# Case Study: Fitting a Nanobody to a DUF1499 Domain

The target is a DUF1499 domain-containing protein from an unclassified member of the Acidobacteriota, and the binder is a nanobody; each chain is numbered sequentially from its first residue shown.

Target sequence: MNSKATRLALLLLALGAIWAATAWPRINDVQTGRTPEYPDLRVHEYAASPEKVAQAIKDVLGRLPGWTLVGAGQGSAGHAIQALHETGFFVLKEEITIQIRREGGRTRVSVRSRSQTGPWDLGQNARNIRELLAALDAQVSS

Starting nanobody, the first baseline: DVQLVESGGGLVQPGGSLRLSCAASESIVSKDYMAWYRQGPGEQRELVAVITLSGSTFYADSVKGRFTISRDNAKNMVYLLMSNLRPEDTAVYYCNRLKKGPWGQGTQVTVSS

This is the structural model for those sequences.
Amino acid sequence: MNSKATRLALLLLALGAIWAATAWPRINDVQTGRTPEYPDLRVHEYAASPEKVAQAIKDVLGRLPGWTLVGAGQGSAGHAIQALHETGFFVLKEEITIQIRREGGRTRVSVRSRSQTGPWDLGQNARNIRELLAALDAQVSS
Amino acid sequence: DVQLVESGGGLVQPGGSLRLSCAASESIVSKDYMAWYRQGPGEQRELVAVITLSGSTFYADSVKGRFTISRDNAKNMVYLLMSNLRPEDTAVYYCNRLKKGPWGQGTQVTVSS
């Protein structure tokens, strides 16, 4: 084994760890409107009915790579949709819960994404929420 | 190659119970989402139950409250306990990693009076 190659590999791992430690908060559970480390991740609101928004979410989940719809339900508090996410290259896996409630004549969508793997998500839960809500906004608001 | 061997199916009366087992050829049960699917005659394969790495479980509405998915990571096994079986549960049952192949032979469950 080449000791120069070994030292280079260790240096690159250390630089990667420093980058990761400064790039993302050290958390693994992210929720719109409830995670102060990500103040930009807010609950989204839509004029469409909860039923139409729930269907739009199911449609979005059907076309986003790495996402799987695993449950949907309806109760007195509104609709709930559950999904799982995984990345193809990095064994990162997340459980996503989507709450859809009518409030004040509008439909509110709240998203929680939490890791199944490791205590630190390297920003993945926030990326999941951003990806989902961007796709939903495009589908419902356009 | 991952190989999956399902077992525990059979003929059962409505209201009865069965416990399905799935043996995986590789140590995948602790490393991936594991799932049970079923396929009735002339139907597409449908997702029935999922278990996550943290142990969270999810079920199709048609089986919620009646079926329980579980796993034993040390034995590399996945199970499906089916209770209060109905004729519409009649299908070939498969286990796999979520949304992945290849598929095993499956195990037939037949619910008939």

The structures and binding outcomes described here were all computed from predicted interfaces; none has been measured.

## Threonine 52 to asparagine, serine 54 to asparagine

Both mutations fell in the nanobody's second CDR loop. In the baseline, the side chain of Thr52 packed against the target's Leu84 and hydrogen-bonded to its Gln116. Ser54 also held Gln116, through both its backbone and its side chain.

The mutant came out far behind in the prediction, and the baseline was kept. No trustworthy placement emerged, so the new contacts cannot be described. Asparagine lacks threonine's methyl group, which may have weakened the fit at Leu84, but the pair does not show which mutation did the harm.

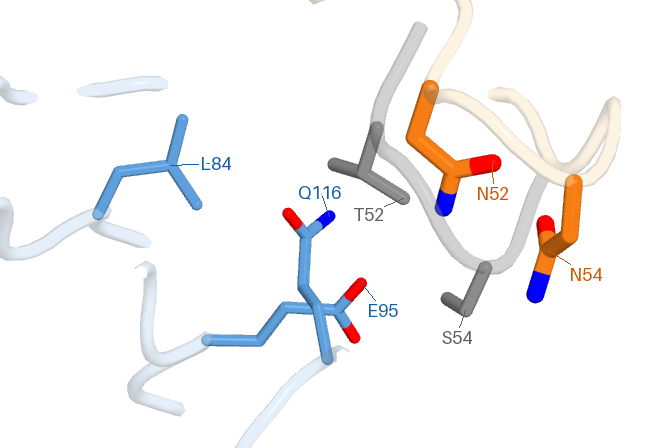
Threonine 52 to asparagine and serine 54 to asparagine, near target residues Leu84, Glu95 and Gln116; old side chains are gray, new ones orange and target residues blue. The close-ups each come from a single predicted structure, whose polar contacts are dashed; the text counts only contacts that most of the models share.

## Tyrosine 33 to phenylalanine, leucine 53 to tyrosine

Tyr33, in the first CDR loop, packed on the target's Leu84, Lys93 and Gln116, while its side chain hydrogen-bonded to the backbone of His85 and Glu94. Leu53, in the second loop, lay against Lys93 and made a backbone hydrogen bond to Gln116.

Predicted affinity was far lower, so neither mutation was carried forward. The model offered no reliable pose to inspect. Tyrosine is much bulkier than leucine and may have been hard to accommodate at position 53, though the double mutant cannot settle the matter.

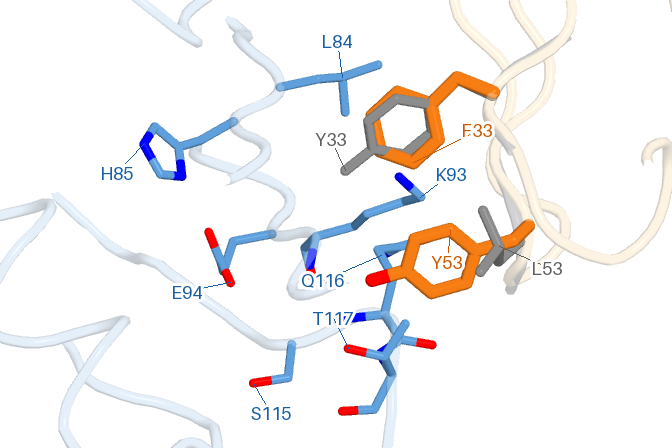
Tyrosine 33 to phenylalanine and leucine 53 to tyrosine, laid onto the earlier pose near target residues Leu84, Lys93, Glu94 and Gln116.

## Serine 56 to valine

Ser56, also in the second CDR loop, formed a hydrogen bond with the target's Glu95.

With valine there, the mutant fell far behind in the prediction and the baseline stood. Its binding mode could not be modelled with confidence. A likely reason is that valine's side chain cannot hydrogen-bond, leaving the charged Glu95 without its partner.

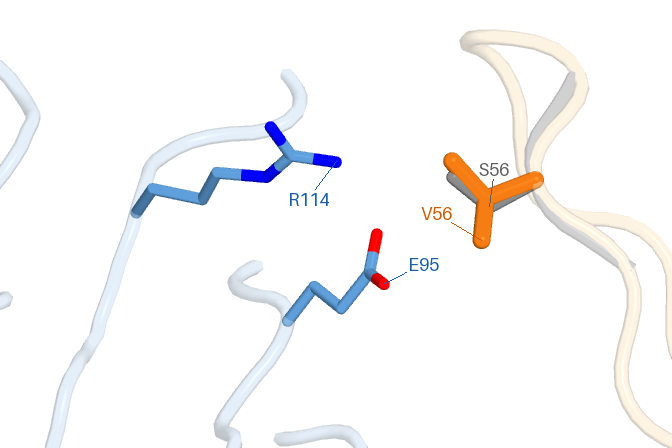
Serine 56 to valine, laid onto the earlier pose beside target residues Glu95 and Arg114.

## Leucine 53 to isoleucine

The baseline's Leu53 packed on the target's Lys93 and held Gln116 through its backbone.

This mutant came out ahead in the prediction and became the new baseline. Ile53 kept both interactions and also packed on Gln116 and Thr117. Ser54 lost its side-chain hydrogen bond to Gln116 but kept the backbone one. Isoleucine is as greasy as leucine but branches differently, and that shape may have suited this patch better.

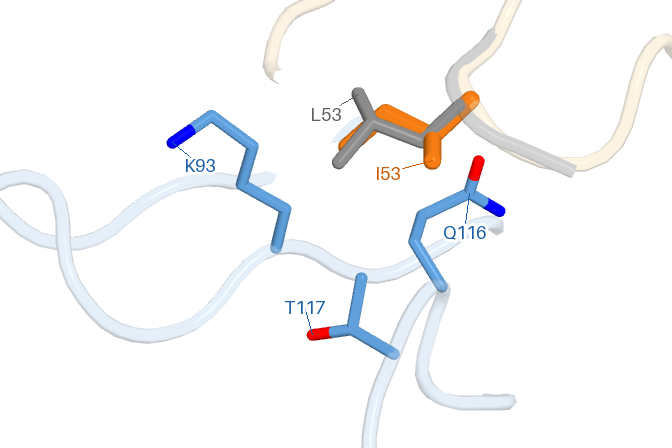
Leucine 53 to isoleucine, beside target residues Lys93, Gln116 and Thr117.

## Tyrosine 33 to lysine, lysine 99 to asparagine

Tyr33 still packed on the target's Leu84, Lys93 and Gln116 and hydrogen-bonded to the backbone of His85 and Glu94. Lys99, in the third CDR loop, packed on Thr68, and its side chain hydrogen-bonded to the backbone of Trp67.

Predicted affinity dropped far below the baseline's, which remained in place. No dependable interface was produced. Lysine at position 33 would have brought a positive charge towards the target's own Lys93, a plausible cost, but the loss of Lys99 may have mattered as much.

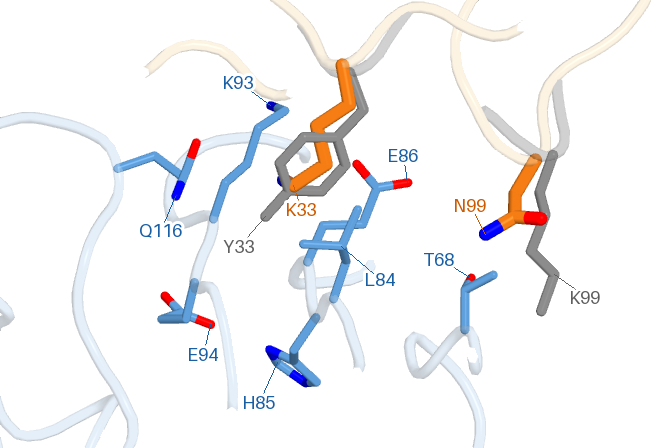
Tyrosine 33 to lysine and lysine 99 to asparagine, laid onto the earlier pose near target residues Thr68, Leu84, Lys93 and Glu94.

## Leucine 98 to tryptophan

Leu98, in the third CDR loop, packed on the target's Thr68 and Leu84.

The mutant came out far behind in the prediction and was set aside. Where tryptophan would sit remained unclear, since the modelled complex was not reliable. Tryptophan is greasy too, so size is the likelier problem: its large ring system may have been too big for the space leucine filled.

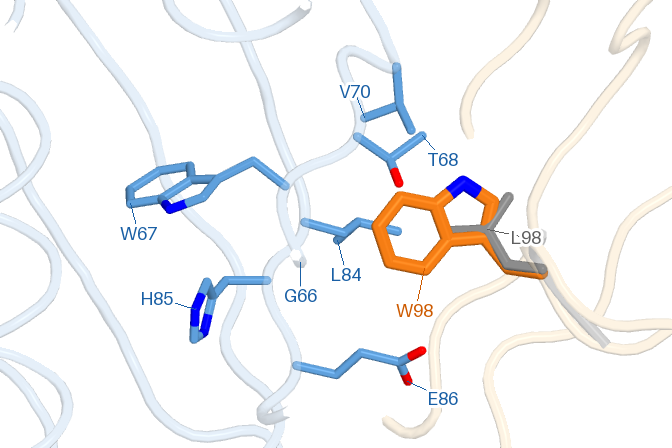
Leucine 98 to tryptophan, laid onto the earlier pose near target residues Trp67, Thr68, Val70 and Leu84.

## Isoleucine 53 to proline, serine 54 to glycine

Ile53 packed on the target's Lys93, Gln116 and Thr117. Both it and Ser54 made backbone hydrogen bonds to Gln116.

Predicted affinity was far lower, and the baseline did not change. Again there was no pose worth interpreting. Proline stiffens a backbone and glycine loosens one, so either could have disturbed a stretch that binds through its backbone; the two effects were not separated.

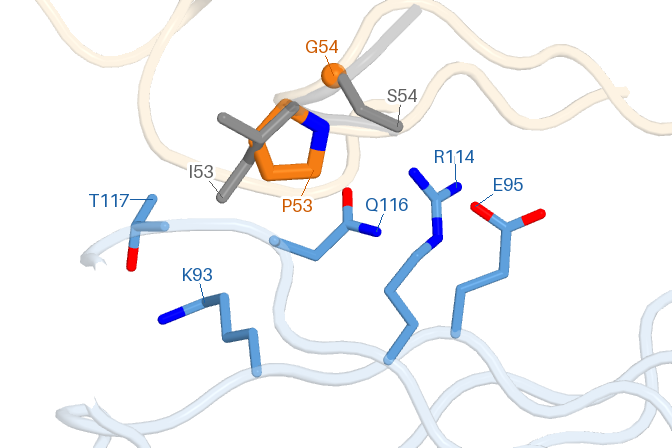
Isoleucine 53 to proline and serine 54 to glycine, laid onto the earlier pose near target residues Lys93, Gln116 and Thr117.

## Lysine 99 to isoleucine

In the baseline, the side chain of Lys99 hydrogen-bonded to the backbone of the target's Trp67 and packed on Thr68.

The prediction put this mutant far behind, and lysine was retained. The new contacts could not be resolved. Isoleucine can pack, but its side chain cannot hydrogen-bond, so losing the link to Trp67 probably contributed.

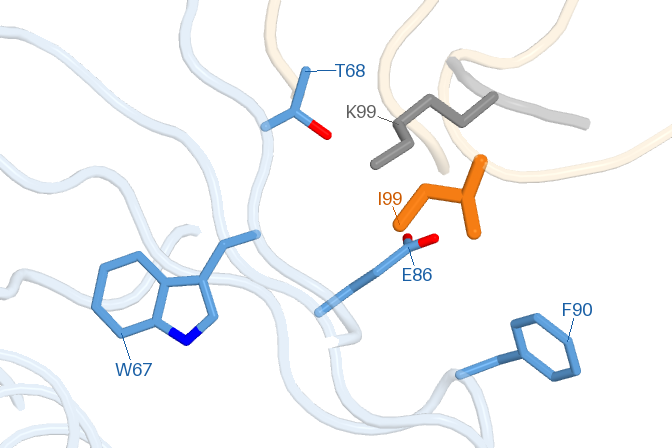
Lysine 99 to isoleucine, laid onto the earlier pose near target residues Trp67, Thr68, Glu86 and Phe90.

## Serine 30 to arginine, aspartate 32 to asparagine

Both positions lie in the first CDR loop. Ser30 had no steady contact with the target. Asp32 packed on the target's Lys93 but also sat close to Glu86, which carries the same negative charge.

Predicted affinity was essentially unchanged, and the baseline was kept. Arg30 found no steady contact either, and Asn32 only grazed Lys93. Elsewhere, Tyr33 newly packed on Glu86 and Ser54 regained its side-chain hydrogen bond to Gln116, while the nanobody's Lys100 lost its salt bridge with Glu86 and its close approach to Lys93. These gains and losses may have roughly cancelled.

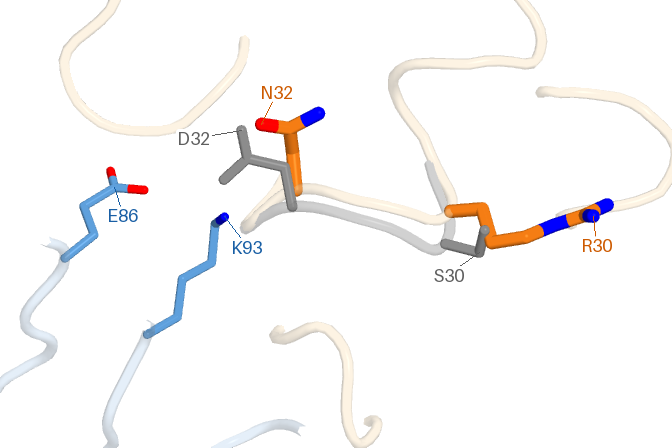
Serine 30 to arginine and aspartate 32 to asparagine, near target residues Glu86 and Lys93.

## Tyrosine 33 to phenylalanine

This mutation was now tried alone, with Ile53 in place. Tyr33 packed on the target's Leu84, Lys93 and Gln116, and its side chain hydrogen-bonded to the backbone of His85 and Glu94.

The mutant came out ahead in the prediction and replaced the baseline. Phe33 kept all the packing and gave up both hydrogen bonds. Perhaps burying tyrosine's polar hydroxyl had cost more than those bonds returned, though the contacts alone do not prove it.

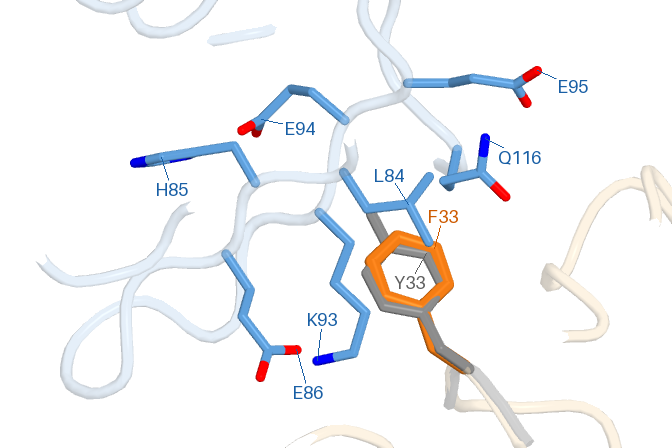
Tyrosine 33 to phenylalanine, near target residues Leu84, His85, Lys93, Glu94 and Gln116.

## Aspartate 32 to lysine, phenylalanine 33 to leucine

Asp32 now made a salt bridge with the target's Lys93 while remaining close to the like-charged Glu86. Phe33 packed on Leu84, Lys93 and Gln116.

Predicted affinity was far lower, and both original residues stayed. No convincing arrangement of the complex was found. Lysine at position 32 would have replaced an attraction to Lys93 with a repulsion, but the smaller side chain at position 33 could equally have been responsible.

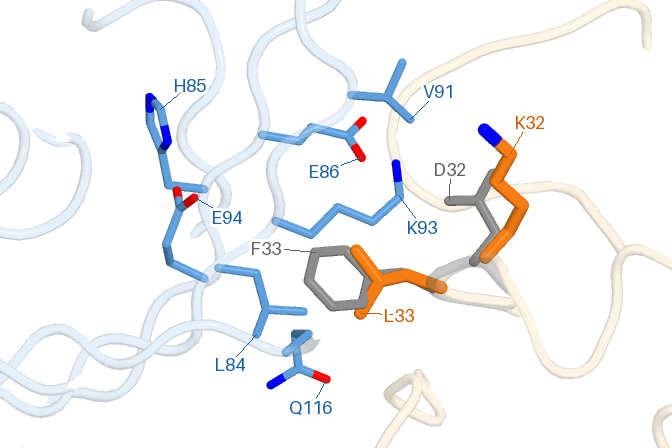
Aspartate 32 to lysine and phenylalanine 33 to leucine, laid onto the earlier pose near target residues Leu84, Glu86, Lys93 and Gln116.

## Valine 50 to leucine

Val50, in the second CDR loop, made only slight contact with the target's Val70 and Leu84.

In the prediction this mutant was level with the baseline, which was not replaced. Leu50 packed properly on Leu84, but the nanobody's Leu98 lost its own packing there. The larger side chain may simply have taken over a contact that was already being made.

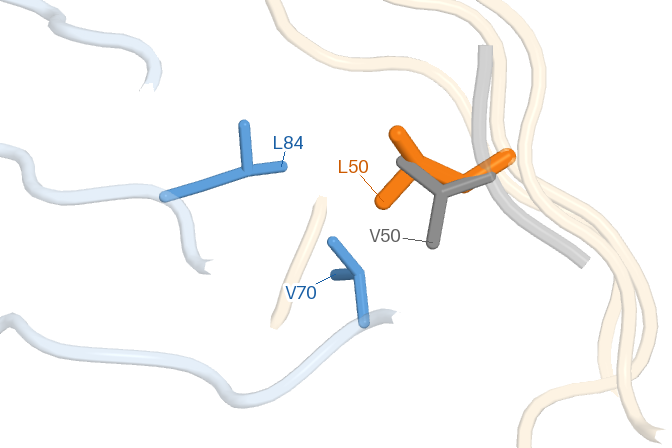
Valine 50 to leucine, beside target residues Val70 and Leu84.

## Phenylalanine 33 to leucine

Here the mutation was isolated from any change at position 32. Phe33 packed on the target's Leu84, Lys93 and Gln116.

The mutant came out far behind in the prediction, leaving phenylalanine in the baseline. Its pose was too uncertain to read. Leucine is greasy but smaller and not aromatic, so it probably could not fill the same space. This change alone was enough to spoil the prediction, which leaves the effect of lysine at position 32 unknown.

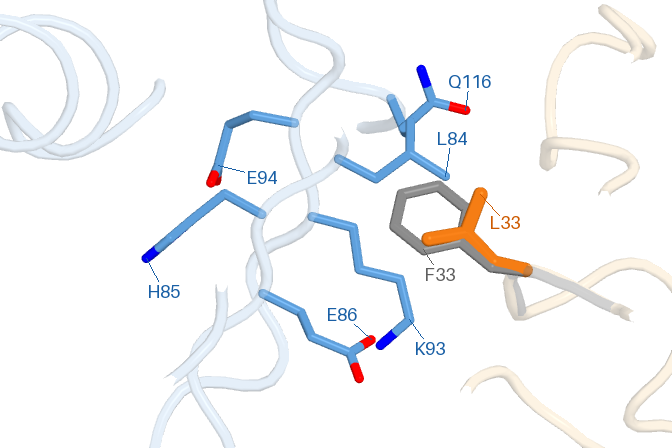
Phenylalanine 33 to leucine, laid onto the earlier pose near target residues Leu84, Lys93, Glu94 and Gln116.

## Lysine 31 to glycine, serine 54 to arginine

Lys31, in the first CDR loop, barely met the target's Lys93. Ser54 held Gln116 through a backbone hydrogen bond.

Predicted affinity was higher, and the double mutant became the baseline. Gly31 made the same marginal contact as before. Arg54 kept the backbone bond and added packing on Gln116, despite lying close to the like-charged Arg114. Arginine's longer side chain probably explains the added packing, but how much each mutation contributed is unknown.

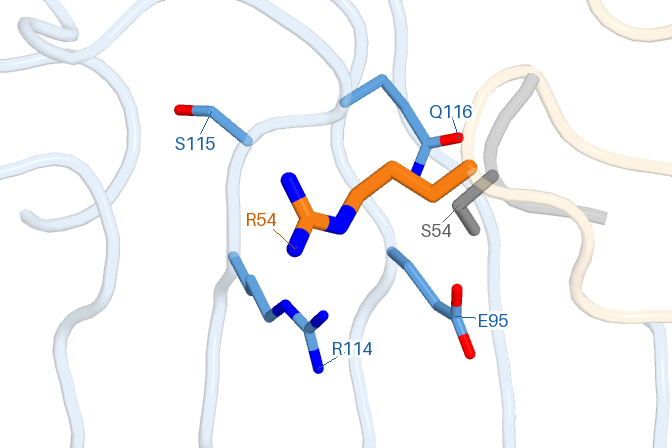
Serine 54 to arginine, near target residues Glu95, Arg114, Ser115 and Gln116.

## Phenylalanine 58 to asparagine

Phe58, in the second CDR loop, packed on the target's Val70, Gln82 and Glu95.

The mutant came out behind in the prediction, and phenylalanine was kept. Asn58 packed only on Val70, although the nanobody's Val50 now packed there too. Asparagine is smaller and more polar, so it probably could not replace the broad cover of the aromatic ring.

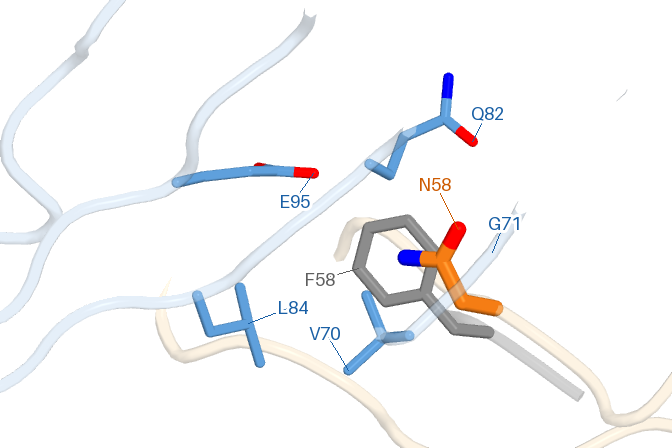
Phenylalanine 58 to asparagine, near target residues Val70, Gln82, Leu84 and Glu95.

## The final design

The best design overall was the double mutant with Gly31 and Arg54, which also carried Phe33 and Ile53. Its predicted affinity was far higher than the starting nanobody's, and its interface was modelled with confidence.

Final nanobody: DVQLVESGGGLVQPGGSLRLSCAASESIVSGDFMAWYRQGPGEQRELVAVITIRGSTFYADSVKGRFTISRDNAKNMVYLLMSNLRPEDTAVYYCNRLKKGPWGQGTQVTVSS

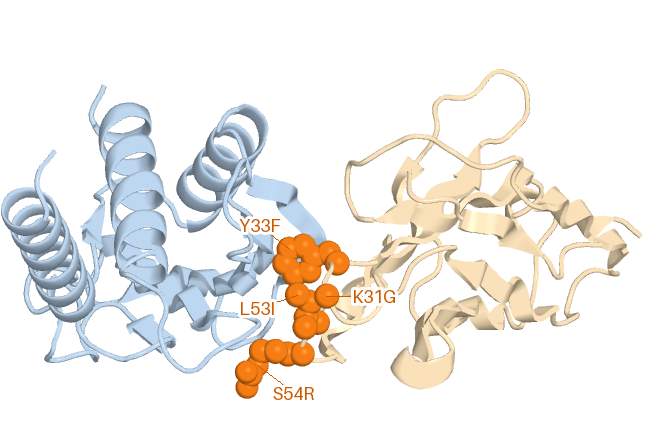
The whole final complex, with the target in pale blue, the nanobody in pale orange and the side chains that differ from the start as orange spheres.

## What this target wants from a binder

The predictions favor a greasy centre ringed by specific polar contacts. At position 33, a phenylalanine covering the target's Leu84, Lys93 and Gln116 was preferred to tyrosine, and leucine was a poor substitute. Position 98 favored leucine over bulky tryptophan, and position 58 favored a broad aromatic over asparagine. Position 53 favored isoleucine over leucine; tyrosine and proline failed there, but only alongside other mutations.

Around that centre, side chains that can hydrogen-bond appear to matter: serine at 56 for the target's Glu95, and lysine at 99 for the backbone of Trp67. Greasy replacements at either position were strongly disfavored. Thr52 also touches Leu84 and Gln116, but was never tested alone. Arginine at 54 looks promising for Gln116, although it arrived together with Gly31.

Position 50 seems tolerant of added bulk, with little to gain. Charge near the target's Glu86 and Lys93 calls for care, since the two attract opposite partners; the mutations tried at position 32 do not settle what is best there. Above all, the predictions advise against shrinking the aromatics, overfilling the space at 98, or trading away the polar groups at 56 and 99.